# Mutating an antibody Fv against a DUF2004 protein

The target is the DUF2004 domain-containing protein from Gemella morbillorum.

Target sequence: MTTLWYDSGYEFKVGVLDTFAEFLRNSENYFEKAKEALKCYLKEDDQYIVFHEEELELDISDEICEFVKQMKVELISLWAGENFISVDFMINPEESDQILCVKFNDGLEVESIDWES

Starting Fv, numbered sequentially along each chain: VH: QVQLVQSGAEVKKPGASVKVSCKASGYTSKYARTQWVRQAPGQGLEWMGEIKQHKDIPEYTENFKDRVTMTRDTSTSTVYMELSSLRSEDTAVYYCARTQRDRETKELFDVWGQGTLVTVSS VL: DIQMTQSPSSLSASVGDRVTITCGASENIIFFLNWYQQKPGKAPKLLIYGASSLMDGVPSRFSGSGSGTDFTLTISSLQPEDFATYYCQNRYSYPYTFGQGTKVEIK

Predicted structure:
């Protein structure tokens, strides 16, 4: 699902809309960039994996590359006023509400990853 | 609280090998990664490689890969770093380190061993 | 290999000064950068991970910023216990190289 966010009375800038269009046109490429960053994130902090394995007892891969390969894109949010894009990744949206949110800056580079619930 | 305790100082001759141990006490995640970092006297930090708690395949810095072997013994929660064909420039303090979250508090902790001085002299 | 270049190599400062240390990566490392503090005879201590995330127990006068290739460690008001050597480290891809270090000395 893709959602566009803007404030009432916001004047859309051509550069911002061009950035969103580029992202959506090449979304699979940007999803792969996000997944590379997610692998690095999970190497540094494995708690998202541990939570799903130990507390929710889900049958998921214990290998980071395979874990990230199985993650699903659930939401793309386009933030016009702030000029950024976020992508919500989930390992099992049917049984878990836990999100790894990957934020892209206005240069379409990964800027942050946050665990949201 | 997790602690990393390393084996004691060693004096070696050129051409010998040294094997440094790093024993973890406390909880260890199966995804935990133990890195090895060395520091020659008066010099900066040099990353040597790392080994995962649940896998046998370590990653090494290219210039060490022909001389370094990292192994683990899961039954004793110990990792090992062995450096062969020692030279005088291998004289350094060798550290093991890992970053780990506490299971109860969820706080991230950075844990370093106390360091092992290896002196290579003829 | 990703090379990490710190600037300056050393600096002298007084208690209360604002101190800024930079770290440049030879390739885009996104935000996968750590900052360490090391005092003589001791193991390094992780201050900041992910370029800007402060470790628990680290004083709020320490901050990190930057992304991509250019990163900064800032100490807003230098304290006596902050005289040490500081290292950045690439955490994006193997090998996880360190910068050469920045020694912060008392003026």
């Amino acid at each position: 699902m893709t959602t566009l966010w803007y404030d009432s009375g916001y004047e859309f800038k051509v550069g911002v809309l061009d950035t969103f269009a580029e992202f959506l046109r090449n979304s699979e490429n940007y999803f792969e960039k996000a997944k590379e960053a997610l692998k690095c994130y999970l190497k540094e902090d494995d708690q998202y994996i541990v939570f799903h394995e130990e507390e929710l007892e889900l049958d998921i891969s214990d290998e980071i590359c395979e874990f990230v390969k199985q993650m699903k894109v659930e939401l793309i949010s386009l933030w016009a006023g702030e000029n950024f894009i976020s992508v919500d990744f989930m390992i099992n949206p049917e049984e878990s509400d836990q999100i790894l949110c990957v934020k892209f800056n206005d240069g379409l580079e990964v800027e942050s990853i946050d665990w949201e619930s | 609280q997790v602690q990393l305790v390393q084996s004691g100082a060693e004096v070696k001759k050129p051409g010998a090998s040294v094997k440094v141990s790093c024993k973890a006490s406390g909880y260890t995640s199966k995804y935990a990664r133990t890195q090895w970092v060395r520091q020659a006297p008066g010099q900066g930090l040099e990353w040597m490689g790392e080994i995962k708690q649940h896998k046998d395949i370590p990653e090494y810095t290219e210039n060490f890969k022909d001389r370094v072997t990292m192994t683990r013994d899961t039954s004793t929660s110990t990792v090992y770093m062995e450096l062969s064909s020692l030279r005088s420039e291998d004289t350094a303090v060798y550290y093991c380190a890992r970053t780990q979250r506490d299971r109860e508090t969820k706080e991230l902790f950075d844990v370093w061993g106390q360091g092992t001085l290896v002196t290579v002299s003829s | 290999d990703i090379q990490m270049t710190q600037s300056p190599s050393s600096l002298s400062a007084s208690v209360g000064d604002r101190v800024t240390i930079t770290c440049g990566a030879s390739e885009n490392i996104i935000f996968f950068l750590n900052w360490y503090q090391q005092k003589p005879g001791k193991a390094p201590k992780l201050l900041i991970y992910g370029a800007s995330s402060l470790m628990d127990g680290v004083p709020s006068r320490f901050s990190g910023s930057g992304s991509g290739t250019d990163f900064t460690l800032t100490i807003s008001s230098l304290q006596p216990e902050d005289f040490a050597t500081y290292y950045c480290q690439n955490r994006y891809s193997y090998p996880y190289t360190f910068g050469q270090g920045t020694k912060v000395e008392i003026k």

All structures and binding outcomes here are computed predictions, and none has been checked by experiment.

## Heavy-chain K to R at position 55, light-chain R to Y at position 91

What happens when these two basic residues change together?

Prediction: The pair is expected to impair binding severely. In the starting baseline, heavy-chain K55 (CDR-H2) forms a salt bridge with target E63, and light-chain R91 (CDR-L3) with target E44. The variant cannot be placed reliably. Losing the charge beside E44 may matter, but neither mutation is isolated.

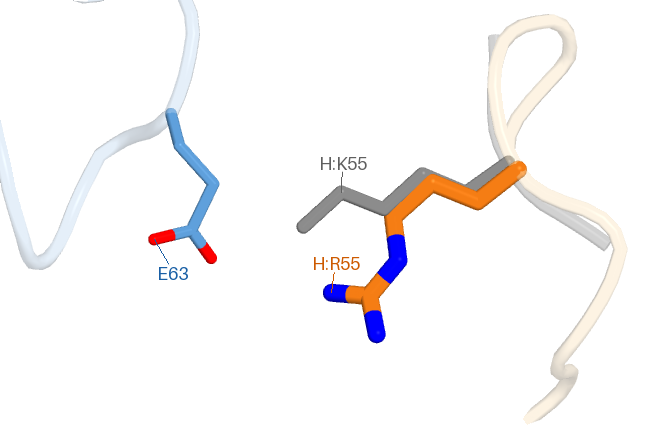
Heavy-chain K to R at position 55, overlaid on the earlier pose, with the old side chain gray, the new one orange and target E63 blue. In every panel, a dashed line is a polar contact in that particular model; the description keeps to bonds found in a majority of the models.

## Heavy-chain Y to K at position 31, light-chain F to Y at position 32

How do lysine and tyrosine fare at these aromatic positions?

Prediction: Together they greatly impair modelled binding. Heavy-chain Y31 (CDR-H1) lies against target D46, I49, V50 and D62, hydrogen bonding to the D62 backbone. Light-chain F32 (CDR-L1) rests on target A37, C40 and Y41. With no dependable pose for the variant, either mutation could be responsible.

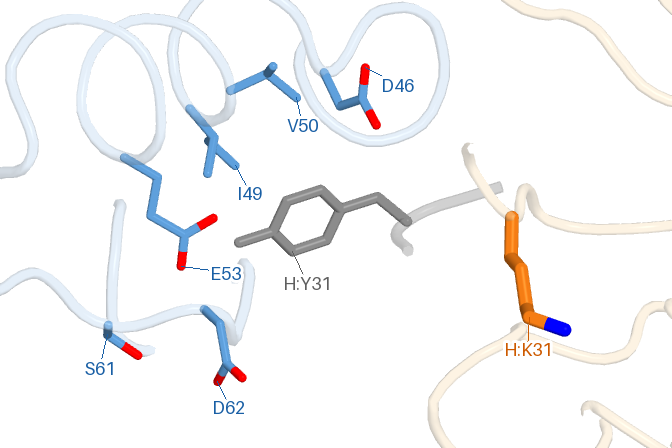
Heavy-chain Y to K at position 31, overlaid on the earlier pose near target D46, I49, V50 and D62.

## Light-chain F to T at position 32

What does threonine alone do here?

Prediction: It is expected to impair binding sharply, and no trustworthy pose emerges. Small, polar threonine probably cannot cover the helical patch of target A37, C40 and Y41 as the phenyl ring does.

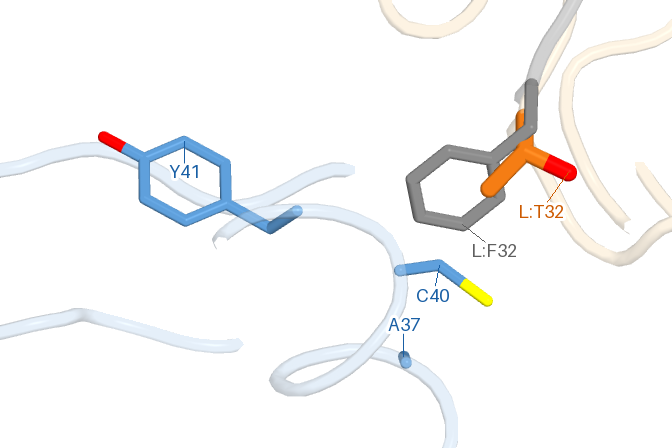
Light-chain F to T at position 32, with target A37, C40 and Y41.

## Heavy-chain R to G at position 101, light-chain Y to F at position 92

What follows from removing a CDR-H3 side chain and a CDR-L3 hydroxyl?

Prediction: These mutations are predicted to impair binding. Heavy-chain R101 pairs with target D45 and leans on Q47, whereas glycine only grazes Q47. Light-chain F92 keeps the tyrosine's contact with target C40. The lost salt bridge is a plausible cause, although heavy-chain R103 gains one with target E54.

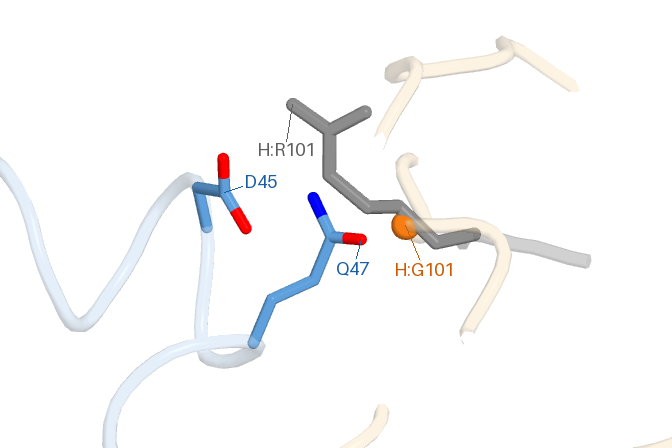
Heavy-chain R to G at position 101, with target D45 and Q47.

## Light-chain Y to V at position 92

How does valine compare with the ring?

Prediction: It improves modelled binding, and this variant becomes the baseline. Valine still meets target C40, suggesting that a small hydrophobic group suffices, and the pose shifts. Heavy-chain R33 gains a hydrogen bond to the target K43 backbone, R101 reaches target W115, and R103 pairs with target E54. Heavy-chain S29, K30 and Y31 lose target D46, E53 and I49, respectively.

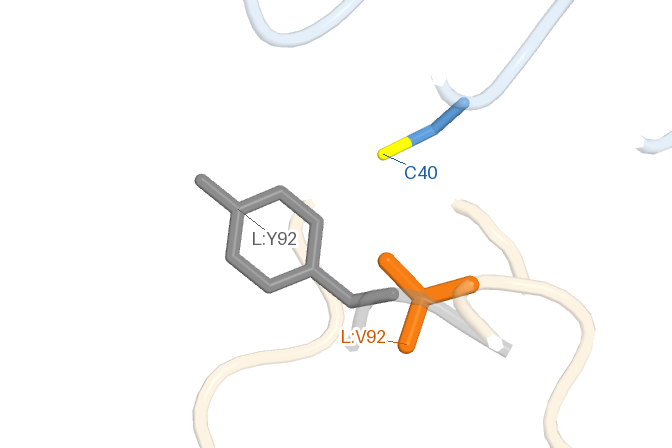
Light-chain Y to V at position 92, with target C40.

## Heavy-chain Y to P at position 31 and R to W at position 103

What do proline in CDR-H1 and tryptophan in CDR-H3 do?

Prediction: They are expected to improve binding, and both join the baseline. Heavy-chain Y31 touches target V50 and hydrogen bonds to E54, while proline only brushes Q47 and E54. Heavy-chain R103 contacts target V50 and makes polar bonds to Q47 and E54, while tryptophan spreads across V50, F51, E55 and W115. Burying this largely hydrophobic surface may outweigh the lost bonds, though neither mutation is tested alone.

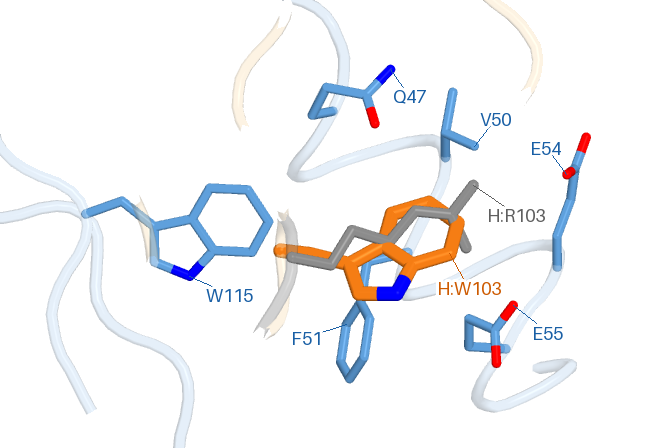
Heavy-chain R to W at position 103, with target Q47, V50, F51, E54, E55 and W115.

## Heavy-chain R to T at position 33

What comes of shortening this CDR-H1 side chain?

Prediction: Computed binding improves, and threonine is kept. Arginine lies against target E44 and hydrogen bonds to the K43 and E44 backbones, whereas threonine just skims target D46. Heavy-chain K52 now bonds to the K43 backbone, which may compensate, but the contacts do not fully explain the gain.

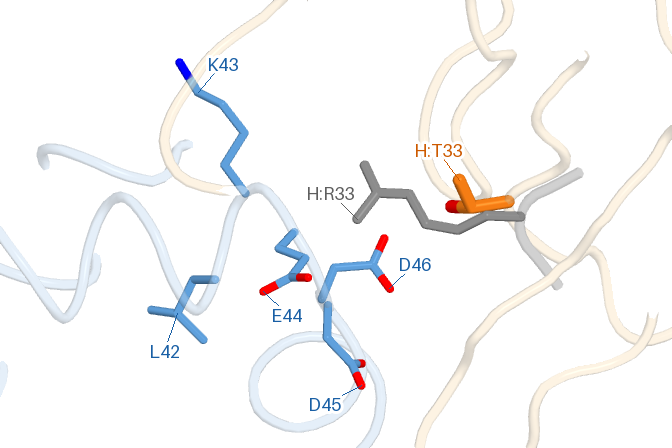
Heavy-chain R to T at position 33, with target K43, E44 and D46.

## Light-chain F to K at position 32

How does a positive charge fare here?

Prediction: Lysine is predicted to impair binding heavily. The baseline ring sits on target C40 and Y41, and the variant has no reliable pose. A flexible, charged side chain seems ill suited to that mostly nonpolar patch.

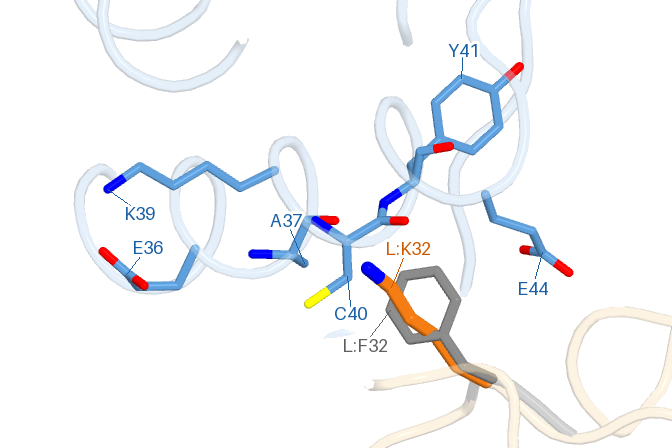
Light-chain F to K at position 32, overlaid on the earlier pose near target A37, C40, Y41 and E44.

## Heavy-chain Q to T at position 53

Does a shorter polar residue in CDR-H2 make a difference?

Prediction: Modelled binding is essentially unchanged, so the baseline stands. Glutamine hydrogen bonds to target Q47, while threonine finds no lasting partner. That bond appears dispensable.

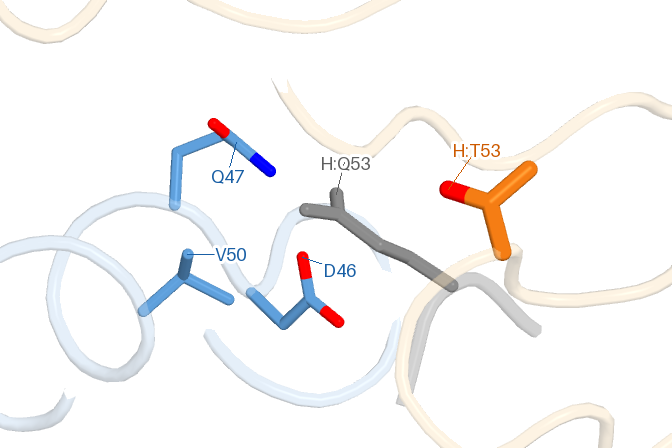
Heavy-chain Q to T at position 53, with target D46, Q47 and V50.

## Heavy-chain P to T at position 58

What happens when this CDR-H2 proline is replaced?

Prediction: Binding is expected to stay about the same, and the baseline keeps proline. Neither residue consistently reaches the target. Heavy-chain K55 gains a salt bridge with target E53, without evident benefit.

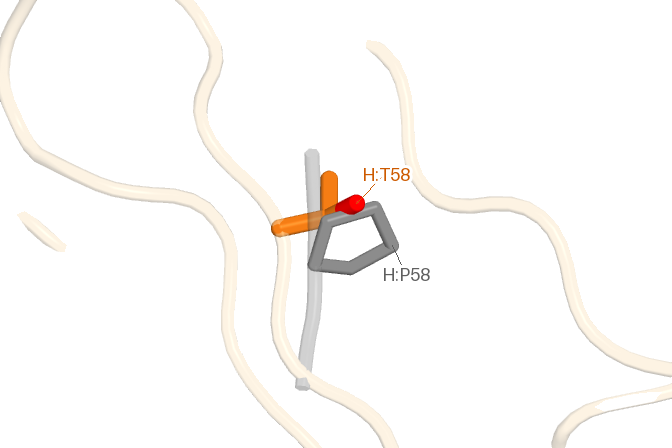
Heavy-chain P to T at position 58, with no target residue close enough to draw.

## Heavy-chain K to Q at position 106

What is the effect of a neutral amide at this CDR-H3 position?

Prediction: It strongly impairs computed binding. Both residues lie against target W115, but only lysine hydrogen bonds to target Q98. Its longer reach or charged tip is probably needed for that bond.

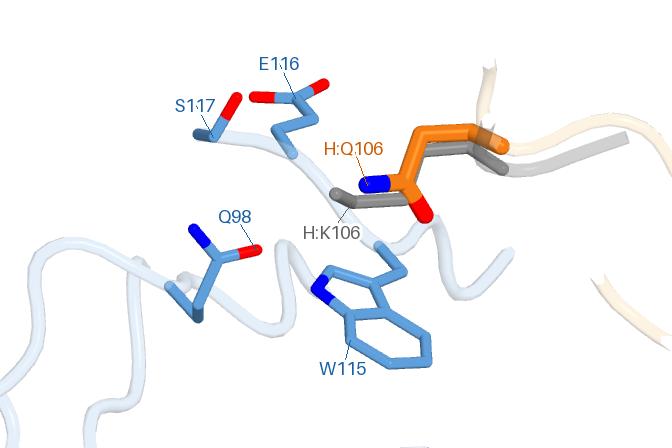
Heavy-chain K to Q at position 106, with target Q98, W115, E116 and S117.

## Light-chain F to V at position 32 and G to W at position 50

What if CDR-L1 gives up a ring while CDR-L2 acquires one?

Prediction: The exchange is predicted to impair binding severely. Valine hardly reaches target C40, while tryptophan covers C40, Y41 and I113 from a position that had no stable contact. Light-chain I30 loses target V110, and light-chain F31 loses target S112 and I113. The new ring may occupy the patch at their expense.

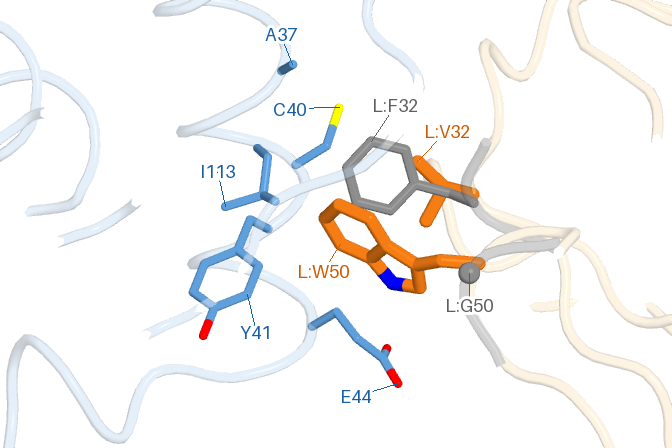
Light-chain G to W at position 50 and F to V at position 32, with target C40, Y41 and I113.

## Heavy-chain H to R at position 54

How does arginine fare in this part of CDR-H2?

Prediction: It leaves modelled binding about level and is not kept. Like histidine, it touches target V50, and it adds salt bridges to target E53 and D62 and a hydrogen bond to the D62 backbone. The cost of desolvating and ordering arginine may cancel these gains.

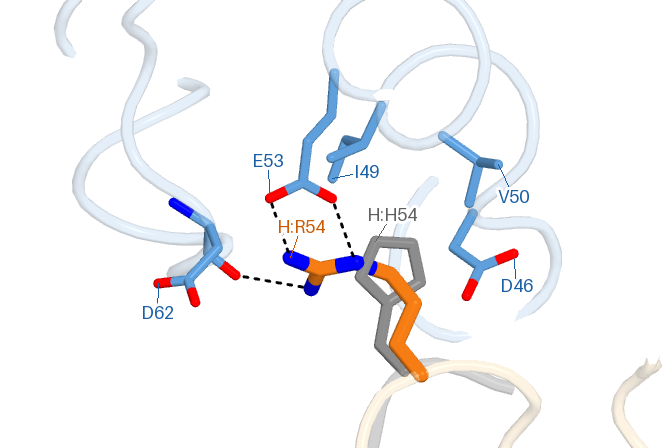
Heavy-chain H to R at position 54, with target V50, E53 and D62.

## Heavy-chain W to L at position 103, light-chain F to R at position 31

What happens when each chain exchanges an aromatic residue?

Prediction: Computed binding is greatly impaired. In the baseline, heavy-chain W103 covers target F51, E55 and W115, and light-chain F31 (CDR-L1) lies along target V110 to I113. The variant sits differently, with leucine making a backbone-to-backbone hydrogen bond to target G15 and arginine grazing target N29. Contacts with target K43, Q98 and V110 also vanish, suggesting that one or both rings anchor the pose.

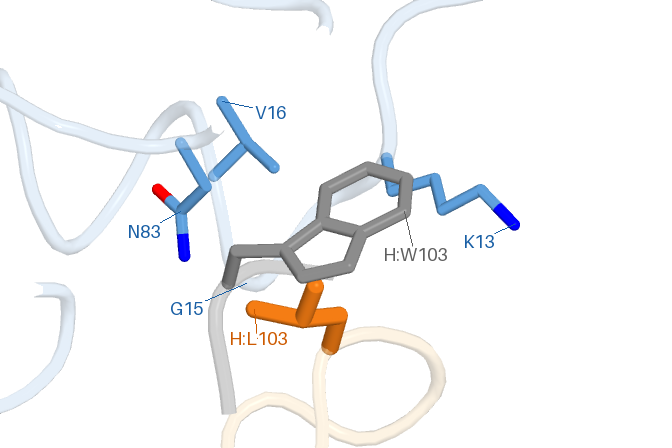
Heavy-chain W to L at position 103, with the old binder overlaid on the new pose near target K13, G15, V16 and N83.

## Heavy-chain P to T at position 58, light-chain R to K at position 91

What does this threonine do when paired with lysine in CDR-L3?

Prediction: The pair is predicted to improve binding and enters the baseline. Light-chain K91 stays against target E44 without arginine's salt bridge, and heavy-chain T58 still has no regular contact. Heavy-chain P31 gains target V50 and a backbone hydrogen bond to Q47, heavy-chain H54 gains target E54, and heavy-chain Q53 releases Q47. Since threonine alone is neutral, lysine probably drives the gain, perhaps by letting the heavy chain settle differently.

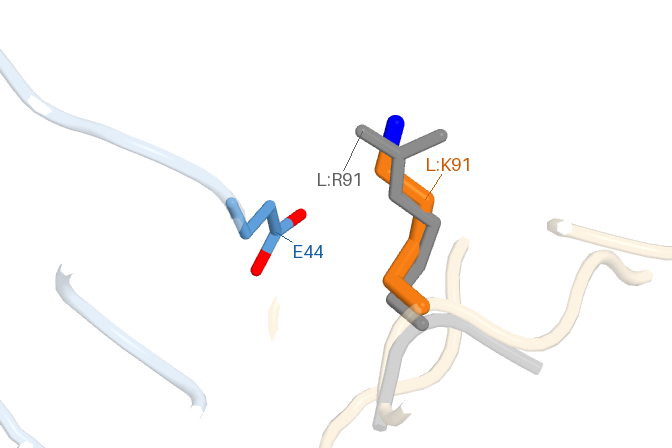
Light-chain R to K at position 91, with target E44.

## Light-chain F to W at position 32

How does a larger ring compare?

Prediction: Tryptophan is expected to impair binding sharply and is not kept. It retains target C40 and Y41 and adds A37, but heavy-chain P31, heavy-chain H54 and light-chain I30 lose their packing against target V50, E54 and V110, respectively. Its bulk may disturb the wider fit.

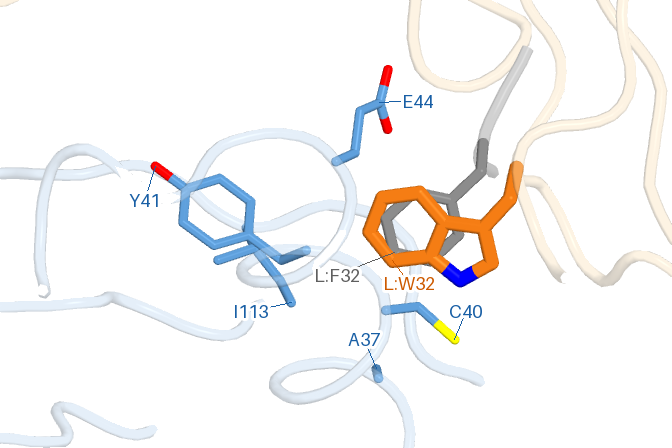
Light-chain F to W at position 32, with target A37, C40 and Y41.

## The resulting design

The best design carries heavy-chain P31, T33, T58 and W103 with light-chain K91 and V92. Together these mutations are predicted to improve binding greatly over the start, and the interface is modelled with confidence.

Final sequence: VH: QVQLVQSGAEVKKPGASVKVSCKASGYTSKPATTQWVRQAPGQGLEWMGEIKQHKDITEYTENFKDRVTMTRDTSTSTVYMELSSLRSEDTAVYYCARTQRDWETKELFDVWGQGTLVTVSS VL: DIQMTQSPSSLSASVGDRVTITCGASENIIFFLNWYQQKPGKAPKLLIYGASSLMDGVPSRFSGSGSGTDFTLTISSLQPEDFATYYCQNKVSYPYTFGQGTKVEIK

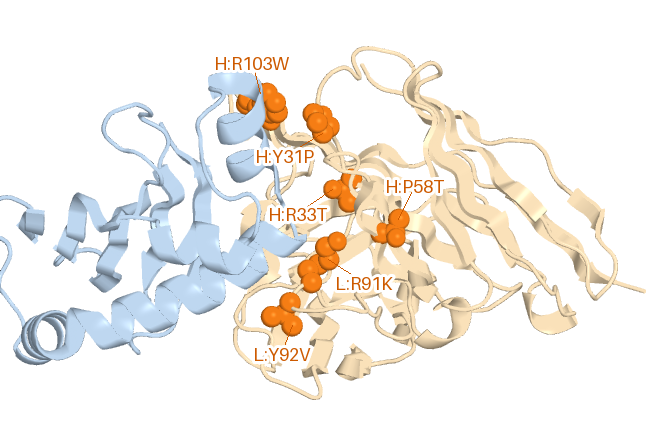
The final complex, with the target pale blue, the binder pale orange and the mutated side chains as orange spheres.

## What does this target want from a binder?

On the light chain, the predictions favor closely fitted hydrophobic residues: I30 against target A37 and V110, F31 along target V110 to I113, F32 on target C40 and Y41, and a compact V92 beside C40. Next to target E44, lysine appears preferable to arginine at light-chain position 91.

On the heavy chain, they favor a design with a broad aromatic, W103, over target V50, F51 and W115, and small residues at positions 31 and 33. Basic side chains supply polar links: K106 to target Q98, R101 to target D45, K55 to target E53 and D62, and K52 to the target K43 backbone.

The predictions argue against replacing light-chain F32, whether with a smaller, charged or larger residue, and against glutamine at heavy-chain 106. Removing heavy-chain R101, heavy-chain W103 or light-chain F31 also looks risky, though that evidence comes from paired mutations. Extra salt bridges do not reliably improve modelled binding, and a new contact seems worthwhile only if the rest of the interface still fits.